The target is a phage tail assembly protein from Rhodomicrobium, possibly a single domain of it.

Target sequence: MAAPAKETIYKLLVPVTFEGSERTEIKLRRVKARDIRDLEREDAGSAQTFFLISRLSGWPPEGVEEMDAADIEGVATIIEGFIGKKRPRR

Starting antibody Fv, numbered sequentially along each chain: VH: QVQLQESGPGLVKPSQTLSLTCTVSGYSDDSIYFWNWIRQHPGKGLEWIGYISTILMRFYNPSLKSRVTISRDTSKNQFSLKLSSVTAADTAVYYCARSEEESAYWGQGTLVTVSS VL: DVVMTQSPLSLPVTLGQPASISCRSSQSLIDSNGKNRLEWFQQRPGQSPRLLIYGASNRASGVPDRFSGSGSGTDFTLKISRVEAEDVGVYYCYQKGYTYSTFGQGTKLEIK

Structure prediction before any mutation:
């Protein structure tokens, strides 16, 4: 069984343009414990989502803020999955 | 098997903060879950208050978000609701619930009455 | 904001007959994987809600096969093929959003 990928690529439903370049996908590294620790300091709602997406993708905040709401939700789903799947208990 | 139980005061005075805790038992967890608070006003339908996720992302009902704080203490298998500046309109049965992709587990619910 | 509208709000049904409940969302509930973020809950009198259907059409564990869900996008239906006495209660559709979740108003099912 192969190790989990270092990065996950999410194809955007709605492309985003920033810094003069159109982006059709976003690459996300896996979440680390320090990311979760730092997330606790963010206010609830969109601010924490933008914070985490920016940190895991390397995108500047202005790029993340231009993402379609459906793409934000899709990426958030992927990020929640980085914690891993529930282990079989029986 | 997973069990959820709400606890906290059943009577809260106006302008105070409603504070509830949900204790989760039968659970050991590396999986993705959403830990919700939901309420039901007397004789009315269900209203979603908000959730906290496994990675501590927090999202609240926009109509309530200025007064809501949801937090989680993973070392105690608990998550909590604080609703500030309550009025009689906040009288309801409050439920905690854990949601997953294919299942959901709900507590029994606890009535909180906001009255002088 | 995603508004969930159920119809009818009150549903008297003769025992043994089918029942159908409609739910409409103000926005599409299809996620990036093509799955619908729509659930149905049952609340029997005096009890906590119970998940019946997830992903618009999948029965949760332990739910009788007389319950079925259908629909996609903005229009969804819960059907009970043959209503039994234990089916009395209130049924809620629920959109399961990552940033915001919404219940419908509920449909009260009664035996007439």
């Amino acid at each position: 069984m192969a190790a989990p990928a270092k990065e996950t690529i999410y194809k955007l439903l709605v492309p985003v343009t920033f810094e003069g370049s159109e982006r059709t996908e976003i690459k996300l590294r896996r979440v680390k414990a320090r990311d979760i620790r730092d997330l606790e300091r963010e206010d609830a709602g969109s601010a924490q989502t933008f914070f985490l997406i920016s940190r895991l993708s390397g995108w500047p905040p202005e790029g993340v803020e231009e993402m379609d709401a459906a793409d934000i939700e899709g990426v958030a789903t992927i990020i929640e999955g980085f914690i891993g799947k529930k282990r079989p208990r029986r | 098997q997973v069990q959820l139980q709400e606890s906290g005061p059943g009577l809260v005075k106006p302008s105070q903060t409603l504070s509830l805790t949900c204790t989760v038992s039968g659970y050991s967890d590396d999986s993705i879950y959403f830990w919700n608070w939901i309420r039901q006003h007397p004789g009315k339908g269900l209203e979603w208050i908000g959730y906290i996720s496994t990675i501590l992302m927090r999202f609240y009902n926009p109509s309530l978000k200025s007064r809501v704080t949801i937090s989680r203490d993973t070392s105690k298998n608990q998550f909590s609701l604080k609703l500030s500046s309550v009025t009689a309109a906040d009288t309801a049965v409050y439920y905690c619930a854990r949601s997953e992709e294919e299942s959901a587990y709900w507590g029994q619910g606890t009535l909180v009455t906001v009255s002088s | 904001d995603v508004v969930m509208t159920q119809s009818p709000l009150s549903l008297p049904v003769t025992l043994g007959q089918p029942a159908s409940i409609s739910c409409r969302s103000s926005q599409s509930l299809i996620d990036s994987n093509g799955k619908n973020r729509l659930e149905w809950f049952q609340q029997r009198p005096g009890q906590s809600p119970r998940l019946l259907i997830y992903g618009a059409s999948n029965r949760a564990s332990g739910v009788p096969d007389r319950f079925s869900g259908s629909g996609s996008g903005t229009d969804f239906t819960l059907k009970i093929s043959r209503v039994e006495a234990e089916d009395v209660g209130v049924y809620y559709c629920y959109q399961k959003g990552y940033t915001y979740s919404t219940f419908g108003q509920g449909t009260k099912l009664e035996i007439k």

Every structure and outcome here comes from computation, with no affinity measured.

## Heavy-chain S31->Y + light-chain T99->R

We begin with heavy-chain S31, in CDR-H1, which grazes target G84 and K85, and light-chain T99, in CDR-L3, which has no steady contact. From what the model says, enlarging both likely diminishes binding. No reliable pose emerges, so contacts cannot tell us why.

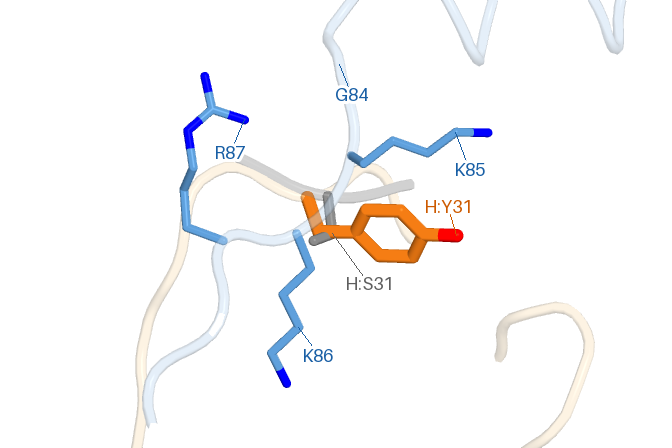
Heavy-chain S31->Y overlaid on the earlier pose near target G84 to R87, with the old side chain gray, the new orange and the target blue. Each close-up shows one of several predicted models, with close polar atoms joined by dashes; a bond that most other predictions lack is treated as absent in the text.

## Heavy-chain R58->W + light-chain S32->Y

Heavy-chain R58, in CDR-H2, hydrogen-bonds to target Q48 and the backbones of L39, E42 and G45, and rests against A44. Light-chain S32, in CDR-L1, brushes target Y10 and G74. This variant is predicted to be strongly affinity-reducing, and its pose is uncertain. Tryptophan probably cannot replace arginine's fan of hydrogen-bond donors, though the tyrosine may also contribute.

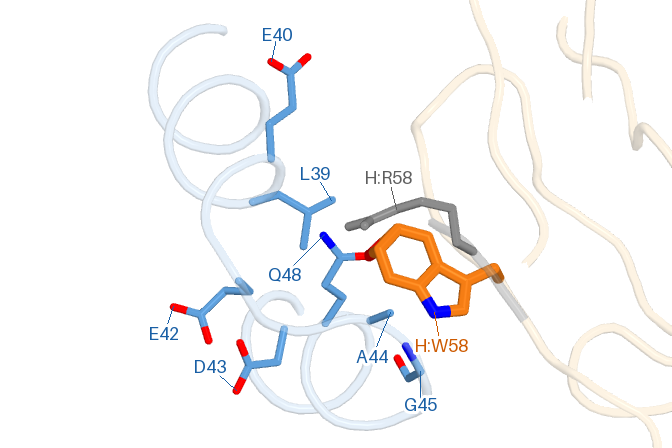
Heavy-chain R58->W with target L39, E42, G45 and Q48.

## Heavy-chain D30->P + R58->E

Now that arginine becomes an acid, while heavy-chain D30, which skims target I83 to K85, becomes proline. Predicted affinity falls far below the current lead, still our starting design, and again there is no dependable pose. Both replacements of heavy-chain R58 come with a second change, but together they suggest that backbone carbonyls here want arginine's donors.

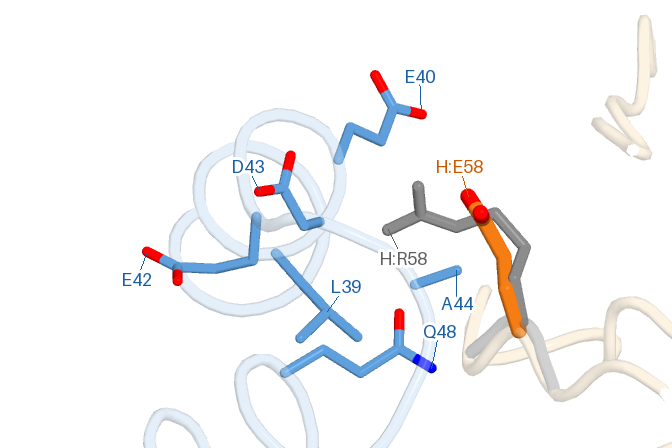
Heavy-chain R58->E overlaid on the earlier pose near target L39, E42 and Q48.

## Heavy-chain T54->L + light-chain S32->V

Heavy-chain T54, in CDR-H2, lies against target I83, and light-chain S32 only brushes the target. So, this variant versus the current lead: it is predicted to bind tighter, and we keep both changes. The leucine holds target I83 and adds a backbone hydrogen bond to E80, while the valine meets L13 and A70. Both put nonpolar groups against nonpolar surface, so either could help.

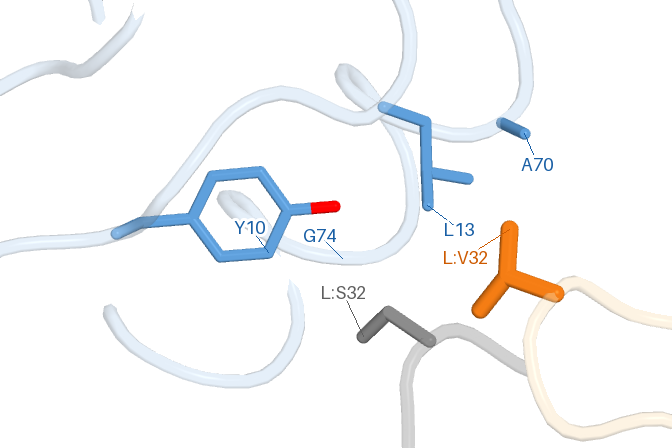
Light-chain S32->V with target Y10, L13, A70 and G74.

## Heavy-chain L56->G

Next we remove a CDR-H2 side chain that leans on target I36. The predicted outcome is an improvement, and the glycine is carried forward. It only lightly touches target L39 and Q48, so new packing hardly explains the gain. Perhaps less bulk, or glycine's backbone freedom, lets the loop settle.

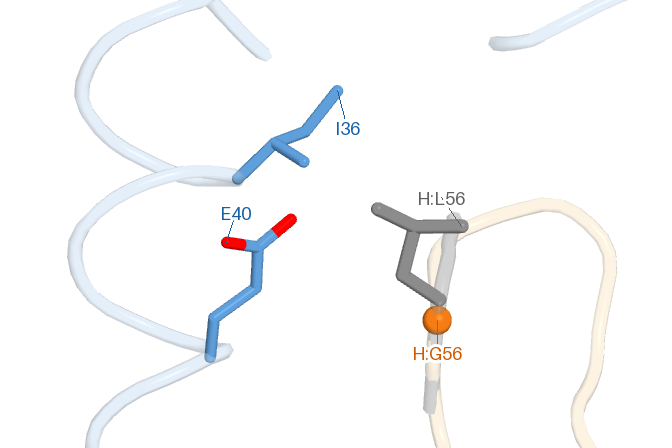
Heavy-chain L56->G with target I36 and E40.

## Heavy-chain S31->G + F59->L

Heavy-chain S31 grazes target K85, and heavy-chain F59, in CDR-H2, covers target G45. The model says this pair likely diminishes binding sharply. The leucine still reaches target G45 and the glycine skims G84 and R89, but the pose shifts. Despite some new packing elsewhere, heavy-chain R58 loses its bond to target L39. A flat ring may suit the exposed backbone of target G45 better, or the binder's new glycine may loosen CDR-H1.

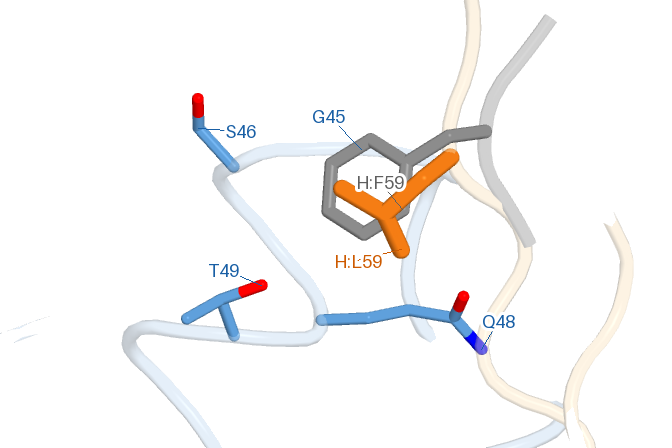
Heavy-chain F59->L with target G45, S46, Q48 and T49.

## Heavy-chain S28->A

This CDR-H1 serine makes no lasting contact with the target. The change is predicted to be affinity-neutral, and the current lead stays. Alanine makes no contact either, so the hydroxyl seems dispensable.

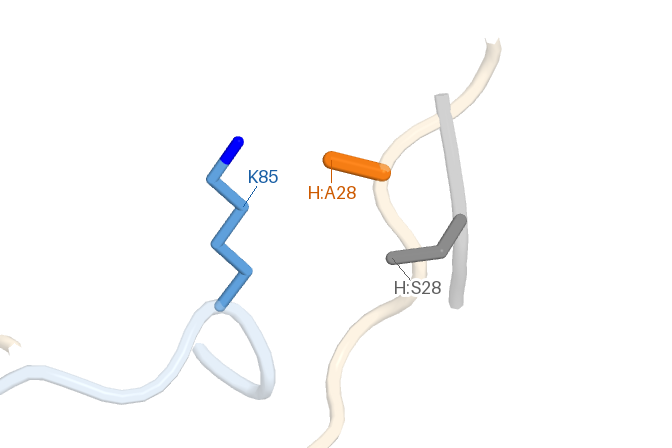
Heavy-chain S28->A near target K85, with the old binder overlaid on the new pose.

## Light-chain V32->S + T99->A

Light-chain V32 sits against target L13 and A70, while light-chain T99 stays clear. Computed affinity roughly matches the current lead, which we retain. The restored serine just brushes target Y10, L13, A70 and G74, and the alanine finds no partner. The valine's packing therefore seems to matter little here.

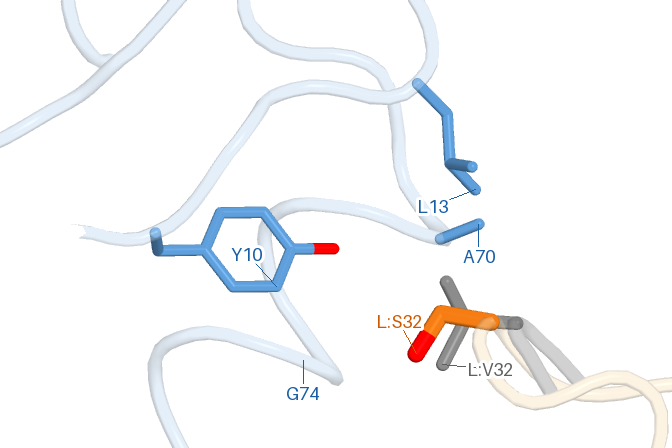
Light-chain V32->S with target Y10, L13, A70 and G74.

## Heavy-chain I32->L + light-chain Y98->S

Heavy-chain I32, in CDR-H1, contacts target E80 and G81. Light-chain Y98, in CDR-L3, lies across target T49, E73 and A76 and hydrogen-bonds to T49. Against the current lead, the variant is expected to bind more weakly. The leucine keeps only target E80, and the serine only E73. Thinner packing on this helical face is a likely cause, at either position.

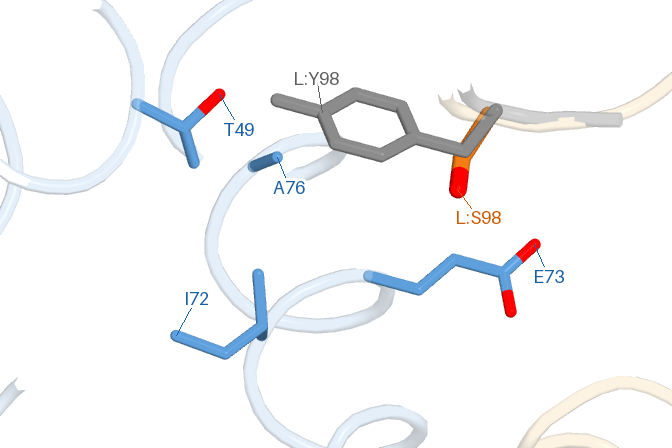
Light-chain Y98->S with target T49, I72, E73 and A76.

## Heavy-chain W35->Y + M57->L

Heavy-chain W35, in CDR-H1, has no steady target contact, whereas heavy-chain M57, in CDR-H2, nestles among target L39, Q48, T49 and L52. The computed result is an improvement, giving us a new lead. The tyrosine stays off the target, the leucine retains just L39 and Q48, and light-chain Y98 loses its packing against target T49. Contacts don't explain this gain, though a less flexible leucine or a subtly reshaped CDR-H1 might.

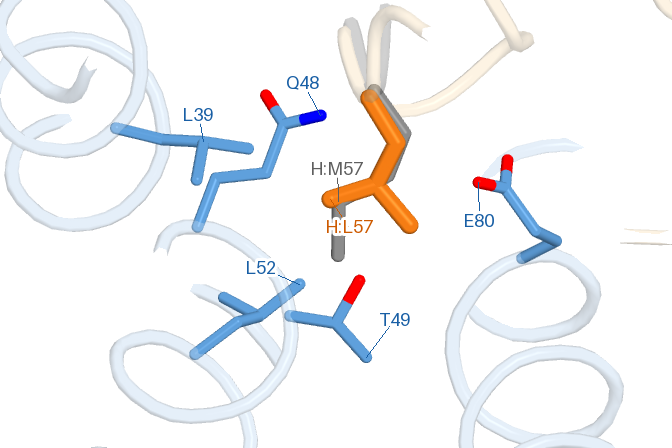
Heavy-chain M57->L with target L39, Q48, T49 and L52.

## Light-chain Y98->F + Y100->S

Light-chain Y98 now hydrogen-bonds to target T49 and rests on E73 and A76, while light-chain Y100, in the same loop, has no regular partner. According to the model, the pair likely enhances binding, and both changes go forward. Phenylalanine gives up the hydrogen bond but packs against all three target residues, and the serine stays out of contact. Elsewhere, heavy-chain D30 gains a backbone bond with target K85, and heavy-chain I32 reaches target G84. The ring seems to matter more than its hydroxyl, although we cannot separate the two changes.

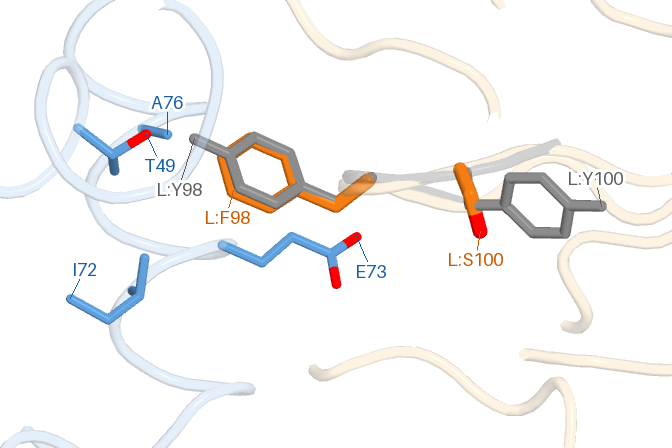
Light-chain Y98->F + Y100->S with target T49, I72, E73 and A76.

## Heavy-chain I32->W

This isoleucine now fits against target E80 and G84. In the modelled complex, tryptophan is strongly affinity-reducing. It keeps only target E80, and the pose moves. Light-chain R37 gains a salt bridge to that glutamate, but heavy-chain S53 and L54 lose their hydrogen bonds to it, and heavy-chain D30 lets go of target K85. The ring is probably too large for this spot.

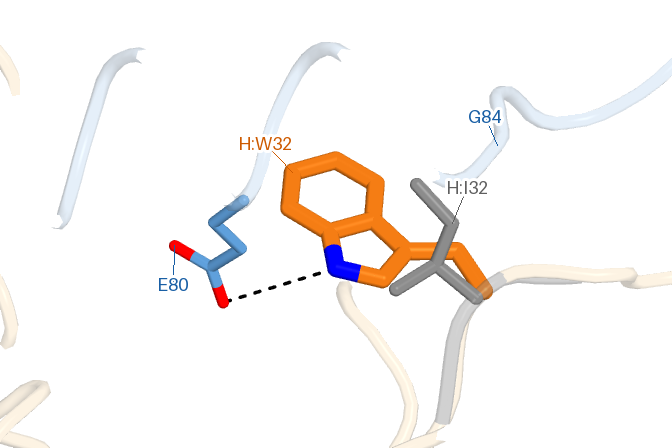
Heavy-chain I32->W near target E80 and G84, with the old binder overlaid on the new pose.

## Heavy-chain L57->I + F59->W

Heavy-chain L57 touches target L39, Q48 and L52, and heavy-chain F59 covers target G45. Predicted affinity is about level with the current lead, which stands. The isoleucine keeps only target L52, while the tryptophan holds G45, adds S46 and hydrogen-bonds to T49. Heavy-chain G56 gains a backbone bond to target Q48, but heavy-chain R58 loses its bond to target L39. Gains and losses may cancel.

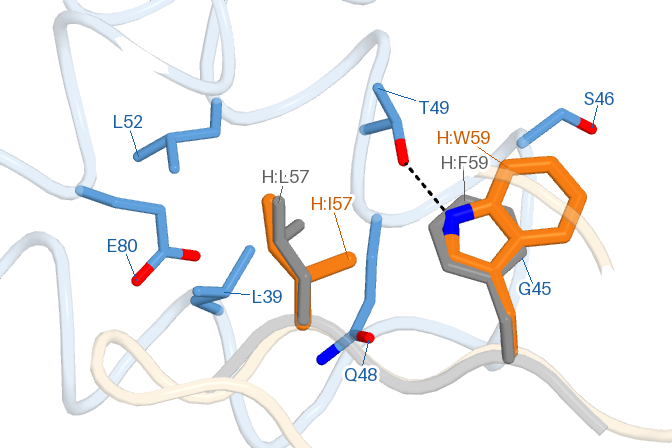
Heavy-chain L57->I + F59->W with target L39, G45, S46, Q48, T49 and L52.

## Light-chain D31->E

This CDR-L1 aspartate just reaches target E73. So, the longer acid versus the current lead: they are predicted to bind about the same, and we keep aspartate. Glutamate brings its negative charge close to target E73, but solvent at this edge may soften the repulsion.

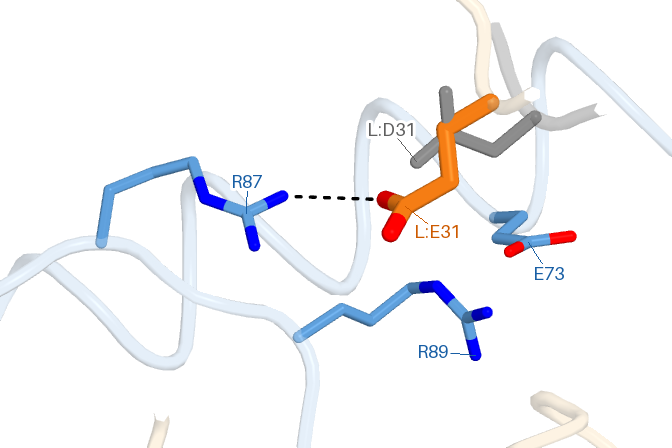
Light-chain D31->E with target E73, R87 and R89.

## Heavy-chain I55->H + F59->S

Heavy-chain I55, in CDR-H2, tucks among target V31, L52, E80 and I83, with a backbone hydrogen bond to E80. Heavy-chain F59 still covers target G45. The predicted outcome is a steep decline, with no trustworthy pose. Histidine is probably too polar for that greasy pocket, and losing the neighbouring ring may add to the cost.

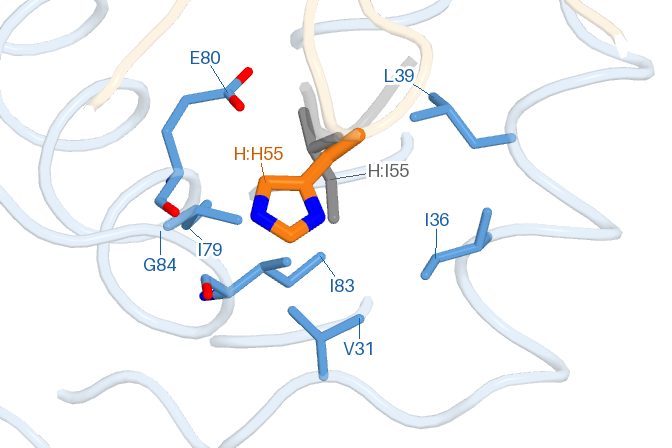
Heavy-chain I55->H overlaid on the earlier pose near target V31, I36, E80 and I83.

## Heavy-chain F59->Y + E102->T

Here the ring over target G45 gains a hydroxyl, and threonine replaces heavy-chain E102, which forms a salt bridge from CDR-H3 to target R87. The model says this likely has little effect on binding, so the current lead remains. Tyrosine adds target S46 and a hydrogen bond to T49, while threonine loses contact and heavy-chain D30 releases target K85. Either these offset each other or the salt bridge is worth little.

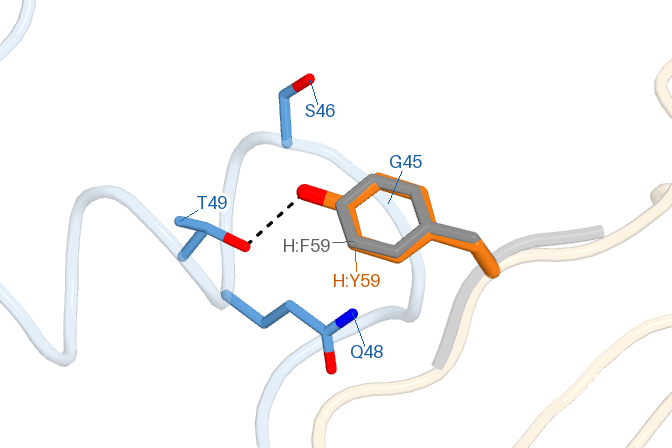
Heavy-chain F59->Y with target G45, S46, Q48 and T49.

## Heavy-chain L54->M + Y60->F

Heavy-chain L54 meets target I83 and bonds through its backbone to E80, while heavy-chain Y60, in CDR-H2, rests on target A44. The variant is computed to be affinity-neutral and is not adopted. Those contacts survive and methionine adds target G84, though heavy-chain I32 loses G84 and heavy-chain D30 loses target K85. Both positions seem to accept similar nonpolar shapes.

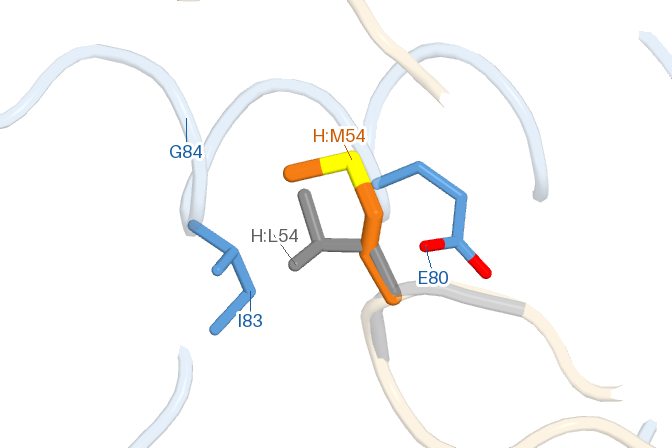
Heavy-chain L54->M with target E80, I83 and G84.

## What the predictions favor

Our best design carries heavy-chain W35->Y + T54->L + L56->G + M57->L and light-chain S32->V + Y98->F + Y100->S. It is predicted to bind far better than the start, with a confidently modelled interface.

Final sequence: VH: QVQLQESGPGLVKPSQTLSLTCTVSGYSDDSIYFYNWIRQHPGKGLEWIGYISLIGLRFYNPSLKSRVTISRDTSKNQFSLKLSSVTAADTAVYYCARSEEESAYWGQGTLVTVSS VL: DVVMTQSPLSLPVTLGQPASISCRSSQSLIDVNGKNRLEWFQQRPGQSPRLLIYGASNRASGVPDRFSGSGSGTDFTLKISRVEAEDVGVYYCYQKGFTSSTFGQGTKLEIK

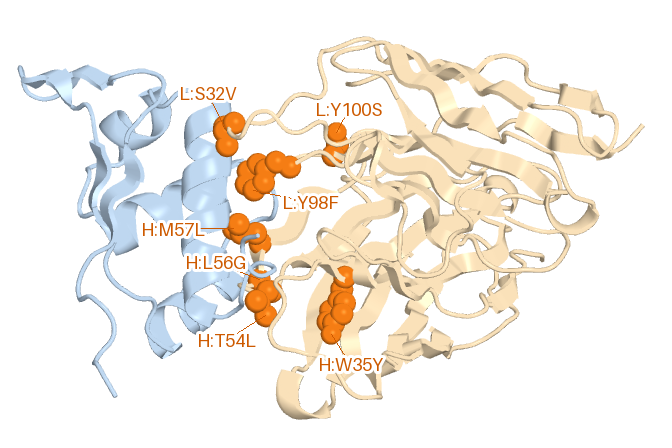
The final complex, with the target pale blue, the binder pale orange and the side chains that differ from the start as orange spheres.

The predictions favor an interface built around heavy-chain CDR-H2. Keep arginine at 58 for target Q48 and the nearby backbone, and hydrogen bonds from 53 to 55 to target E80. Use aliphatic side chains at 54, 55 and 57 against target I83, V31, L52 and L39, with glycine at 56 and an aromatic ring at 59 over target G45. On either side, keep heavy-chain I32 against target E80 and G84, and a light-chain ring at 98 across target T49, E73 and A76, alongside the salt bridge from light-chain R37 to target E73.

The clearest thing to avoid is tryptophan at heavy-chain 32. Paired changes also warn against replacing heavy-chain R58, making heavy-chain 55 polar, or removing the rings at heavy-chain 59 and light-chain 98. Extra contacts alone do not reliably raise predicted affinity, and the models appear to favor side chains that let this central loop stay seated.